# Mutating a nanobody against a DUF3224 domain-containing protein

The target is a DUF3224 domain-containing protein: MRSTAAPDVLPSPFALTMPTEGVIMTDTADRIHATGHIEVRSYEPAPYDEPSDGPTLVEIRVSETFSGDIQAEGSVRFLQSVRSDGSASFVGLERVTGSIGDRSGSFTLQDQGTLDGSTVSGIWFVIPRSGTGQLVGLRGEGGFTAQLGQNAEITLDYWFEE

The starting nanobody, numbered sequentially along its chain: DVQLVESGGGLVQAGGSLRLSCAASGFTFRLYFMYWGRQAPGKGREWVSDINMNGKLTYYASSVKGRFTISRDNAKNTLYLQMNNLKPEDTALYYCVKRLGPFTNFSNDVWGQGTQVTVSS

Folding the sequences together gives this model.
């Protein structure tokens, strides 16, 4: 038996847009809007391609703590392309272990984003069938933003599939 | 071991200038954002200025913008702060800081021991 969402759950604004590849819009009335913050605990950059001309490619290993509606630890590897002006584009895969609301387990996020000026921003989604424990069936999409020297603010609009 | 050793502080008259230096070792300096922080007597620590890995992007607290210039020399593993038009309000212990990551809060950053700057009126 599926537990009901909070009484005032509203359709996600993302569900009202034209979907992009990897977005599933099966039942927006059941989505729960989670918000929170990330605090980075470790950050280990390792350049792996440093040409004399063109962007540098960097693998970055990060551990982080989620607080707010998601209370968890995350372990992520980013692949980042850094331009000569210091701006960057990145992708990442992240395992998150902890809880969302009343449910505990683990799940995987697929991240992508940019660093431009003093701002990092990105989007992510729960990789289908990555949920464990009470998070089996978890789906979700959302994003993150941060300014230099601040913890990231995050969102996840999530739901469960049978 | 990460080491950050600040130098260049001292006593200066209001309107004067100082240049702070920070010798860094124990990590791959060119891969990290660095910043200067300060702590005035009886006050909390304050972020002053930040610089990205290659030195092309710099950031300043509003209280110092236009007067202070942060720079770095990655070949020498050295961070600098040029402080011009100093005011008594700039009196503080100035710290060189290794930022954990570019968009992290301050709780896991590594701080040096600091160099005292005293600006007399």
């Amino acid at each position: 038996m599926r537990s009901t969402a909070a009484p005032d759950v509203l359709p996600s604004p993302f569900a009202l847009t034209m979907p992009t590849e990897g977005v599933i819009m099966t039942d927006t009335a059941d989505r729960i809007h989670a918000t929170g913050h990330i605090e980075v605990r470790s950050y280990e950059p390792a350049p792996y391609d440093e040409p004399s001309d063109g962007p540098t490619l960097v693998e970055i290993r990060v551990s982080e703590t989620f607080s707010g509606d998601i209370q968890a630890e995350g372990s992520v590897r980013f692949l980042q392309s850094v331009r000569s002006d210091g701006s960057a584009s990145f992708v990442g895969l992240e395992r998150v272990t902890g809880s969302i609301g009343d449910r505990s387990g683990s799940f995987t996020l697929q991240d992508q984003g940019t660093l431009d000026g003093s701002t990092v921003s990105g989007i992510w989604f729960v990789i289908p069938r990555s949920g464990t424990g009470q998070l089996v069936g978890l789906r979700g999409e959302g994003g993150f933003t941060a300014q230099l020297g601040q913890n990231a603010e995050i969102t996840l609009d999530y739901w469960f599939e049978e | 071991d990460v080491q950050l050793v600040e130098s260049g502080g001292g006593l200066v008259q209001a309107g004067g200038s100082l240049r702070l230096s920070c010798a860094a070792s124990g990590f791959t300096f060119r891969l990290y954002f660095m910043y200067w922080g300060r702590q005035a007597p009886g006050k909390g620590r304050e972020w002053v200025s930040d610089i990205n890995m290659n030195g092309k992007l710099t950031y300043y607290a509003s209280s110092v913008k236009g007067r202070f210039t942060i720079s770095r020399d990655n070949a020498k593993n050295t961070l600098y702060l040029q402080m011009n038009n100093l005011k008594p309000e700039d009196t503080a212990l100035y710290y060189c800081v290794k930022r954990l990551g570019p968009f992290t809060n301050f709780s896991n950053d590594v701080w040096g021991q600091g160099t005292q700057v005293t600006v007399s009126s």

All structures and effects described here come from computation, not from experiment.

## The binding loops around target Tyr43 and Leu148

The first design models G101I in CDR3, and it appears to impair binding severely. Gly101 only grazes target Tyr43, and with isoleucine there the nanobody finds no reliable pose. The loop may need glycine's small size or flexibility, so Gly101 stays.

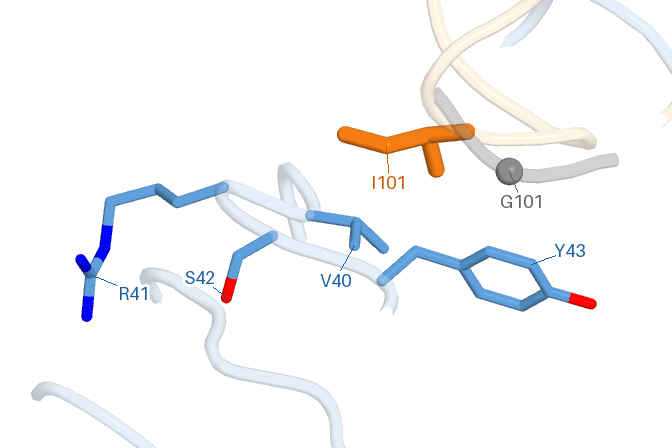
G101I beside target Val40, Arg41, Ser42 and Tyr43, with the old side chain gray, the new one orange and target residues blue. These views use one predicted model apiece and draw its polar contacts as dashes; the text follows the consensus of the predictions, so the two can differ.

Computed for F33W+F106R, in CDR1 and CDR3: tighter binding. Trp33 rests on target Leu148 as phenylalanine did, and position 106 still just brushes target Gly149. Nearby, binder Thr104 and Asn105 gain backbone hydrogen bonds to target Gln150 and Asn151, respectively. Neither mutation can take the credit alone, and both enter the working design.

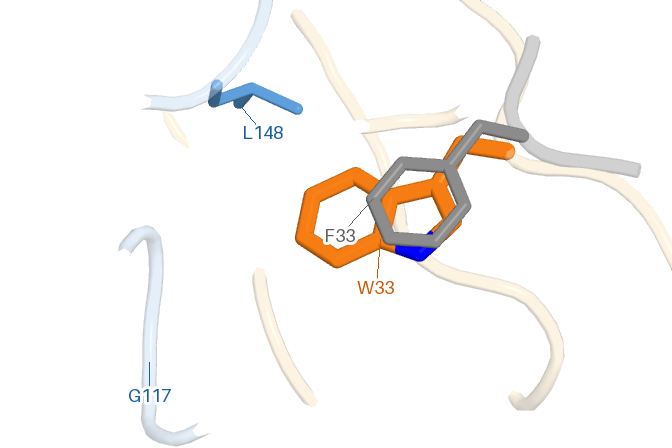
F33W with target Gly117 and Leu148.

Y59A, in CDR2, seems to hurt predicted binding. Tyr59 lies against target Ser118 and Leu148 and hydrogen-bonds to the Ser118 backbone. Alanine, probably too short to reach, makes no lasting contact and is dropped.

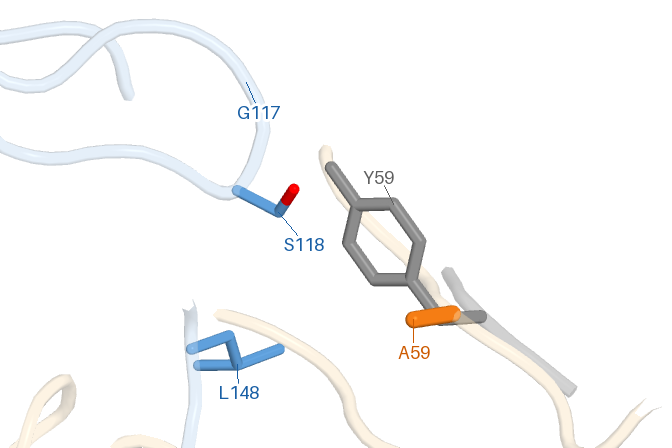
Y59A with target Gly117, Ser118 and Leu148.

Modeling T104D in CDR3 leaves binding about the same. Aspartate keeps threonine's contact with target Val40 and its backbone hydrogen bond to target Gln150, which needs no particular side chain. The charge seems tolerated, but the mutation is not adopted.

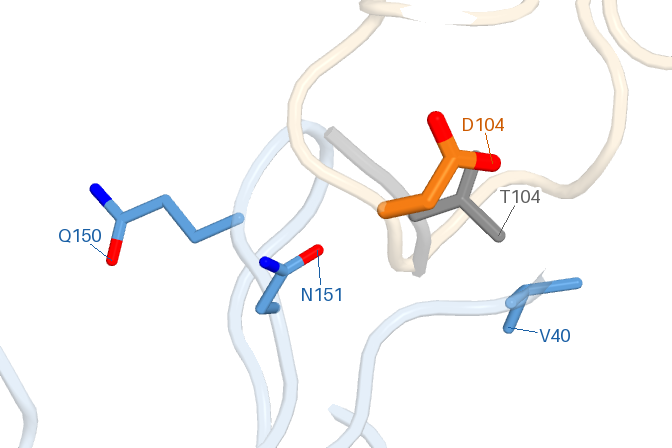
T104D with target Val40, Gln150 and Asn151.

## The target surface around Ser118

For L57H+F103L, the computation gives weaker binding. In CDR3, Phe103 nestles among target Leu115, Ser118, Thr119, Val120, Ala146, Gln147 and Leu148, whereas leucine holds only Val120. In CDR2, His57 trades leucine's contact with target Gly117 for a faint one with Asp85.

CDR3 also loses backbone hydrogen bonds to target Gly149, Gln150 and Asn151. An underfilled hydrophobic patch is a plausible cause, though His57 may contribute. Neither mutation is kept.

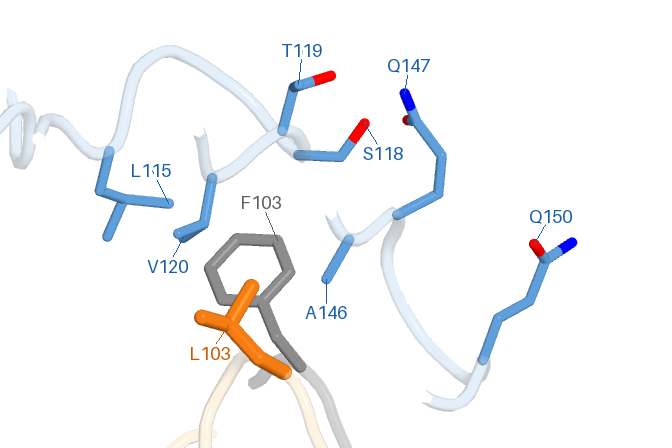
F103L with target residues including Leu115, Val120 and Ala146.

The prediction for Y59Q: it seems to hurt binding badly. Glutamine only skims target Ser118 and Leu148 and lacks tyrosine's hydrogen bond. Binder Asn105 also loses its backbone bond to target Asn151 while picking up contact with Glu39. As alanine suggested, this spot appears to want a broad ring with a polar tip, and Tyr59 remains.

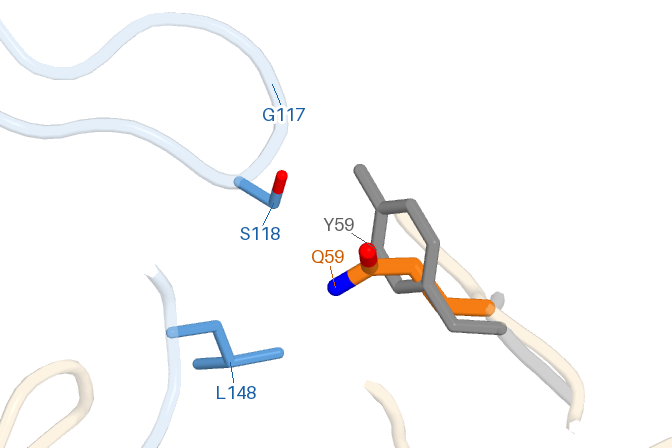
Y59Q with target Gly117, Ser118 and Leu148.

## CDR3 between target Val40 and Gln150

The next design models R99I+T104S, which appears to weaken binding. Arg99 leans on target Leu148, probably helped by its length, while isoleucine finds no stable partner. Ser104 still touches target Val40 but gives up the backbone bond to Gln150. This design alone cannot separate the two effects, and it is set aside.

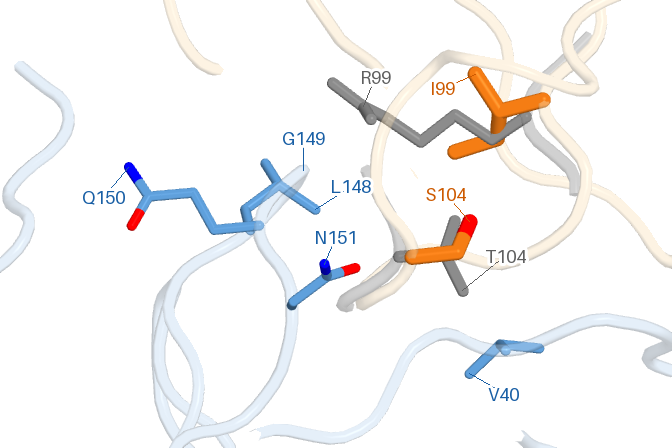
R99I+T104S with target residues including Val40, Leu148 and Gln150.

Computed for R99K+L100Y: much weaker binding. Lys99 keeps the positive charge but scarcely reaches target Leu148 and Gly149. Leu100 spans the target strand from Val40 to Tyr43, while tyrosine covers only Arg41 and Ser42, hydrogen-bonding to the Arg41 backbone.

Binder Asn105 gains a hydrogen bond to target Glu39, and binder Thr104 loses its own to target Gln150. The new polar contacts apparently cannot make up for the lost packing, and the pair is dropped.

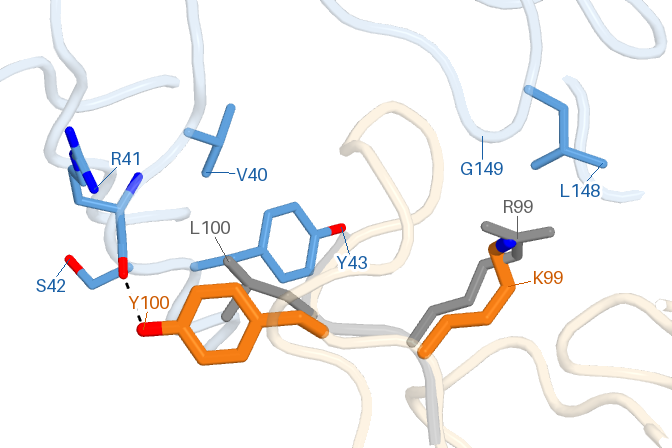
R99K+L100Y with target Val40 through Tyr43, Leu148 and Gly149.

S107H seems not to matter for predicted binding. Ser107 is only marginally in touch with target Glu39, and histidine has no consistent contact. The bond between binder Thr104 and target Gln150 disappears, suggesting that it is dispensable. The working design is unchanged.

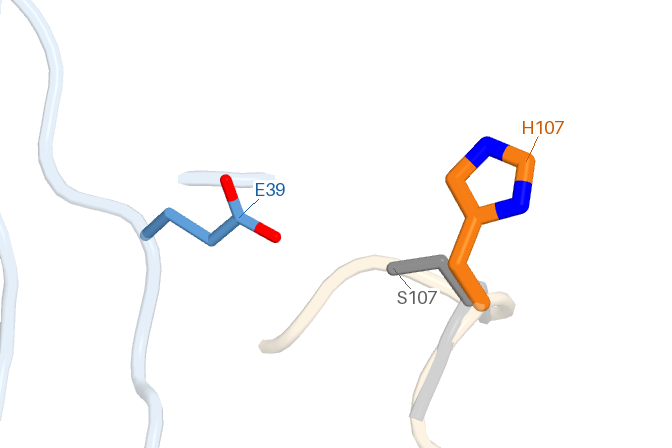
S107H with target Glu39.

G101I is modeled again, now alongside Trp33 and Arg106, and appears to impair binding. This time isoleucine settles against target Val40 and Tyr43, and binder Thr104 and Asn105 gain hydrogen bonds. However, binder Arg99 leaves target Leu148, and binder Pro102 leaves target Tyr43. The added bulk may displace its neighbors, so glycine stays.

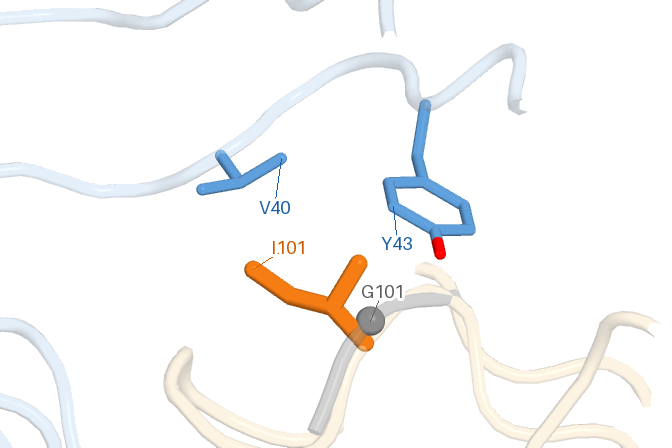
G101I with target Val40 and Tyr43.

For T104S alone, the computed result is tighter binding. Serine, a methyl group smaller than threonine, keeps contact with target Val40 and loses the backbone bond to Gln150, so the contacts do not explain the gain. Ser104 joins the working design, and its result points to R99I as the liability in the earlier pair.

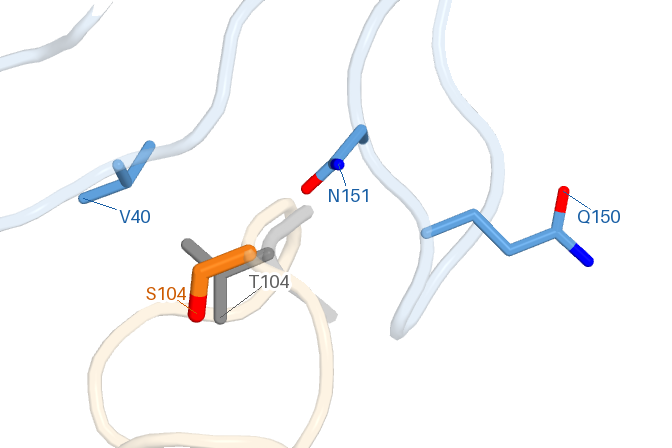
T104S with target Val40, Gln150 and Asn151.

D50L+S104I seems to hurt predicted binding greatly. Asp50 in CDR2 sits against target Leu148, and Ser104 against target Val40, but with both made hydrophobic no dependable pose emerges. Crowding is possible at either site, though there are no contacts to judge by. Both mutations are discarded.

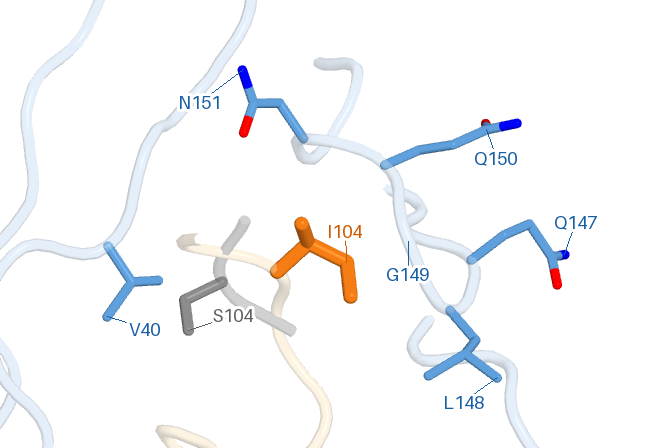
S104I with target Val40 and Gln147 through Asn151.

## Rings near target Tyr43 and Leu115

Modeled in CDR3, P102L appears to weaken binding. Leucine preserves proline's backbone hydrogen bond with target Gly149 but moves from target Tyr43 to Leu115 and Leu148. Proline's rigid ring probably both shapes the loop and suits the aromatic surface, and it is retained.

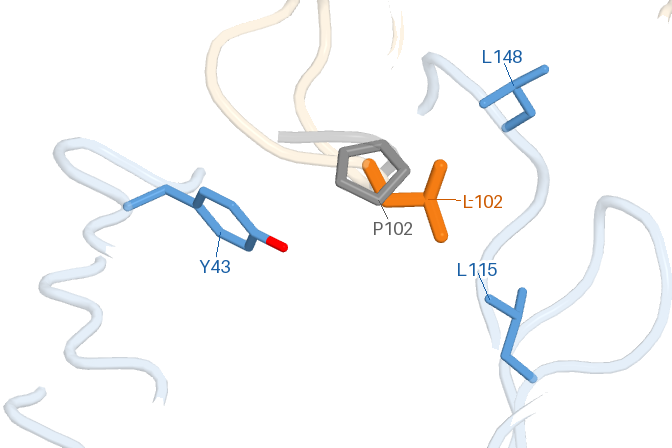
P102L with target Tyr43, Leu115 and Leu148.

Computed for Y32F in CDR1: essentially unaltered binding. The ring still meets target Pro45 and now also touches Tyr43. The hydroxyl looks unnecessary, but removing it brings no clear benefit, so Tyr32 stays.

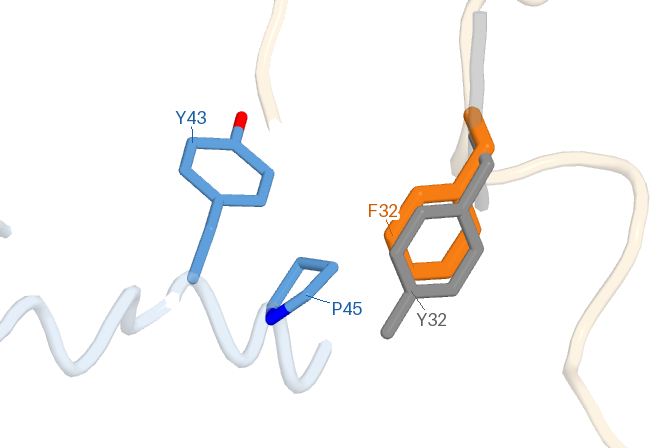
Y32F with target Tyr43 and Pro45.

The prediction for F103Y: it seems to hurt binding. Tyrosine touches the same target residues as phenylalanine and adds a hydrogen bond to the target's Gly117 backbone, so the contacts show no obvious loss. Perhaps stripping water from the hydroxyl costs more than the bond repays. Phe103 is kept.

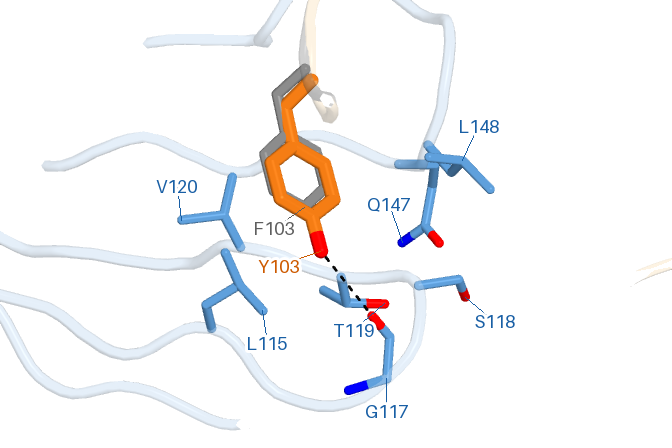
F103Y with target residues including Leu115, Gly117, Val120 and Leu148.

## The target loops at Asn151 and Asp85

The design with N105P, in CDR3, is modeled to bind less well. Asn105 hydrogen-bonds to target Asn151 through both backbone and side chain. Proline, with neither a backbone NH nor a polar side chain, merely rests against target Glu39 and Asn151. That likely explains the loss, and asparagine remains.

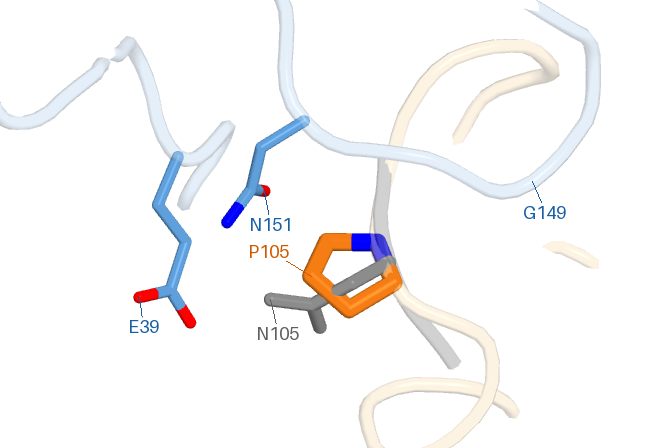
N105P with target Glu39, Gly149 and Asn151.

For L57T+P102V, computed binding is weaker. Thr57 exchanges leucine's packing against target Gly86 and Gly117 for a hydrogen bond to the Asp85 backbone. Val102 touches target Leu115 but loses Tyr43 and the backbone bond with Gly149. This fits a preference for proline, although Thr57 may share the blame. Neither is carried forward.

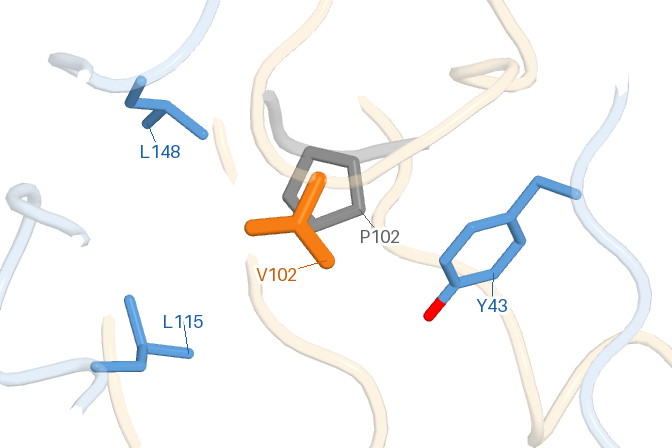
P102V with target Tyr43, Leu115 and Leu148.

K56A, in CDR2, seems to help predicted binding. Lys56 lies against target Asp85 without forming a salt bridge, and alanine keeps that contact. The contacts leave the gain unexplained, though a long, flexible side chain may be costly to hold in place. Ala56 enters the working design.

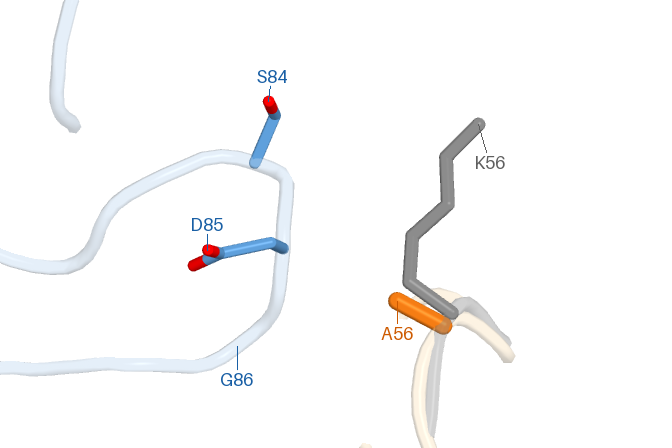
K56A with target Ser84, Asp85 and Gly86.

## The whole interface

The best design carries F33W+K56A+T104S+F106R. Its interface is confidently modeled, and it is predicted to bind far better than the starting nanobody.

Its sequence: DVQLVESGGGLVQAGGSLRLSCAASGFTFRLYWMYWGRQAPGKGREWVSDINMNGALTYYASSVKGRFTISRDNAKNTLYLQMNNLKPEDTALYYCVKRLGPFSNRSNDVWGQGTQVTVSS

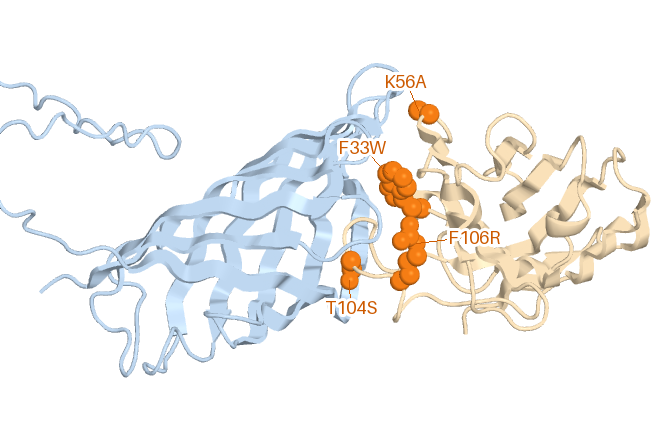
The final complex, with the target pale blue, the binder pale orange and side chains that differ from the start as orange spheres.

The predictions favor a binder that surrounds target Leu148 and fills the patch beside Leu115 and Val120. The clearest preferences are phenylalanine at binder position 103 and tyrosine at 59, supported by a long arginine at 99. Trp33 also meets target Leu148, but its benefit is seen only together with Arg106.

Along the target's Val40 to Tyr43 strand and Gly149 to Asn151 loop, they favor a CDR3 with tiny Gly101, rigid Pro102, small Ser104 and hydrogen-bonding Asn105. Binder Asp50, Leu57 and Leu100 look worth keeping, although each was changed only in a pair. Alanine is preferred to lysine at 56, while positions 32 and 107 tolerate the mutations tried.

They disfavor bulk at 101, a hydroxyl on the ring at 103, and loss of the ring at 59 or 102. Several designs gain hydrogen bonds yet lose predicted affinity, so a new polar contact is a poor reason to disturb packing that already fits.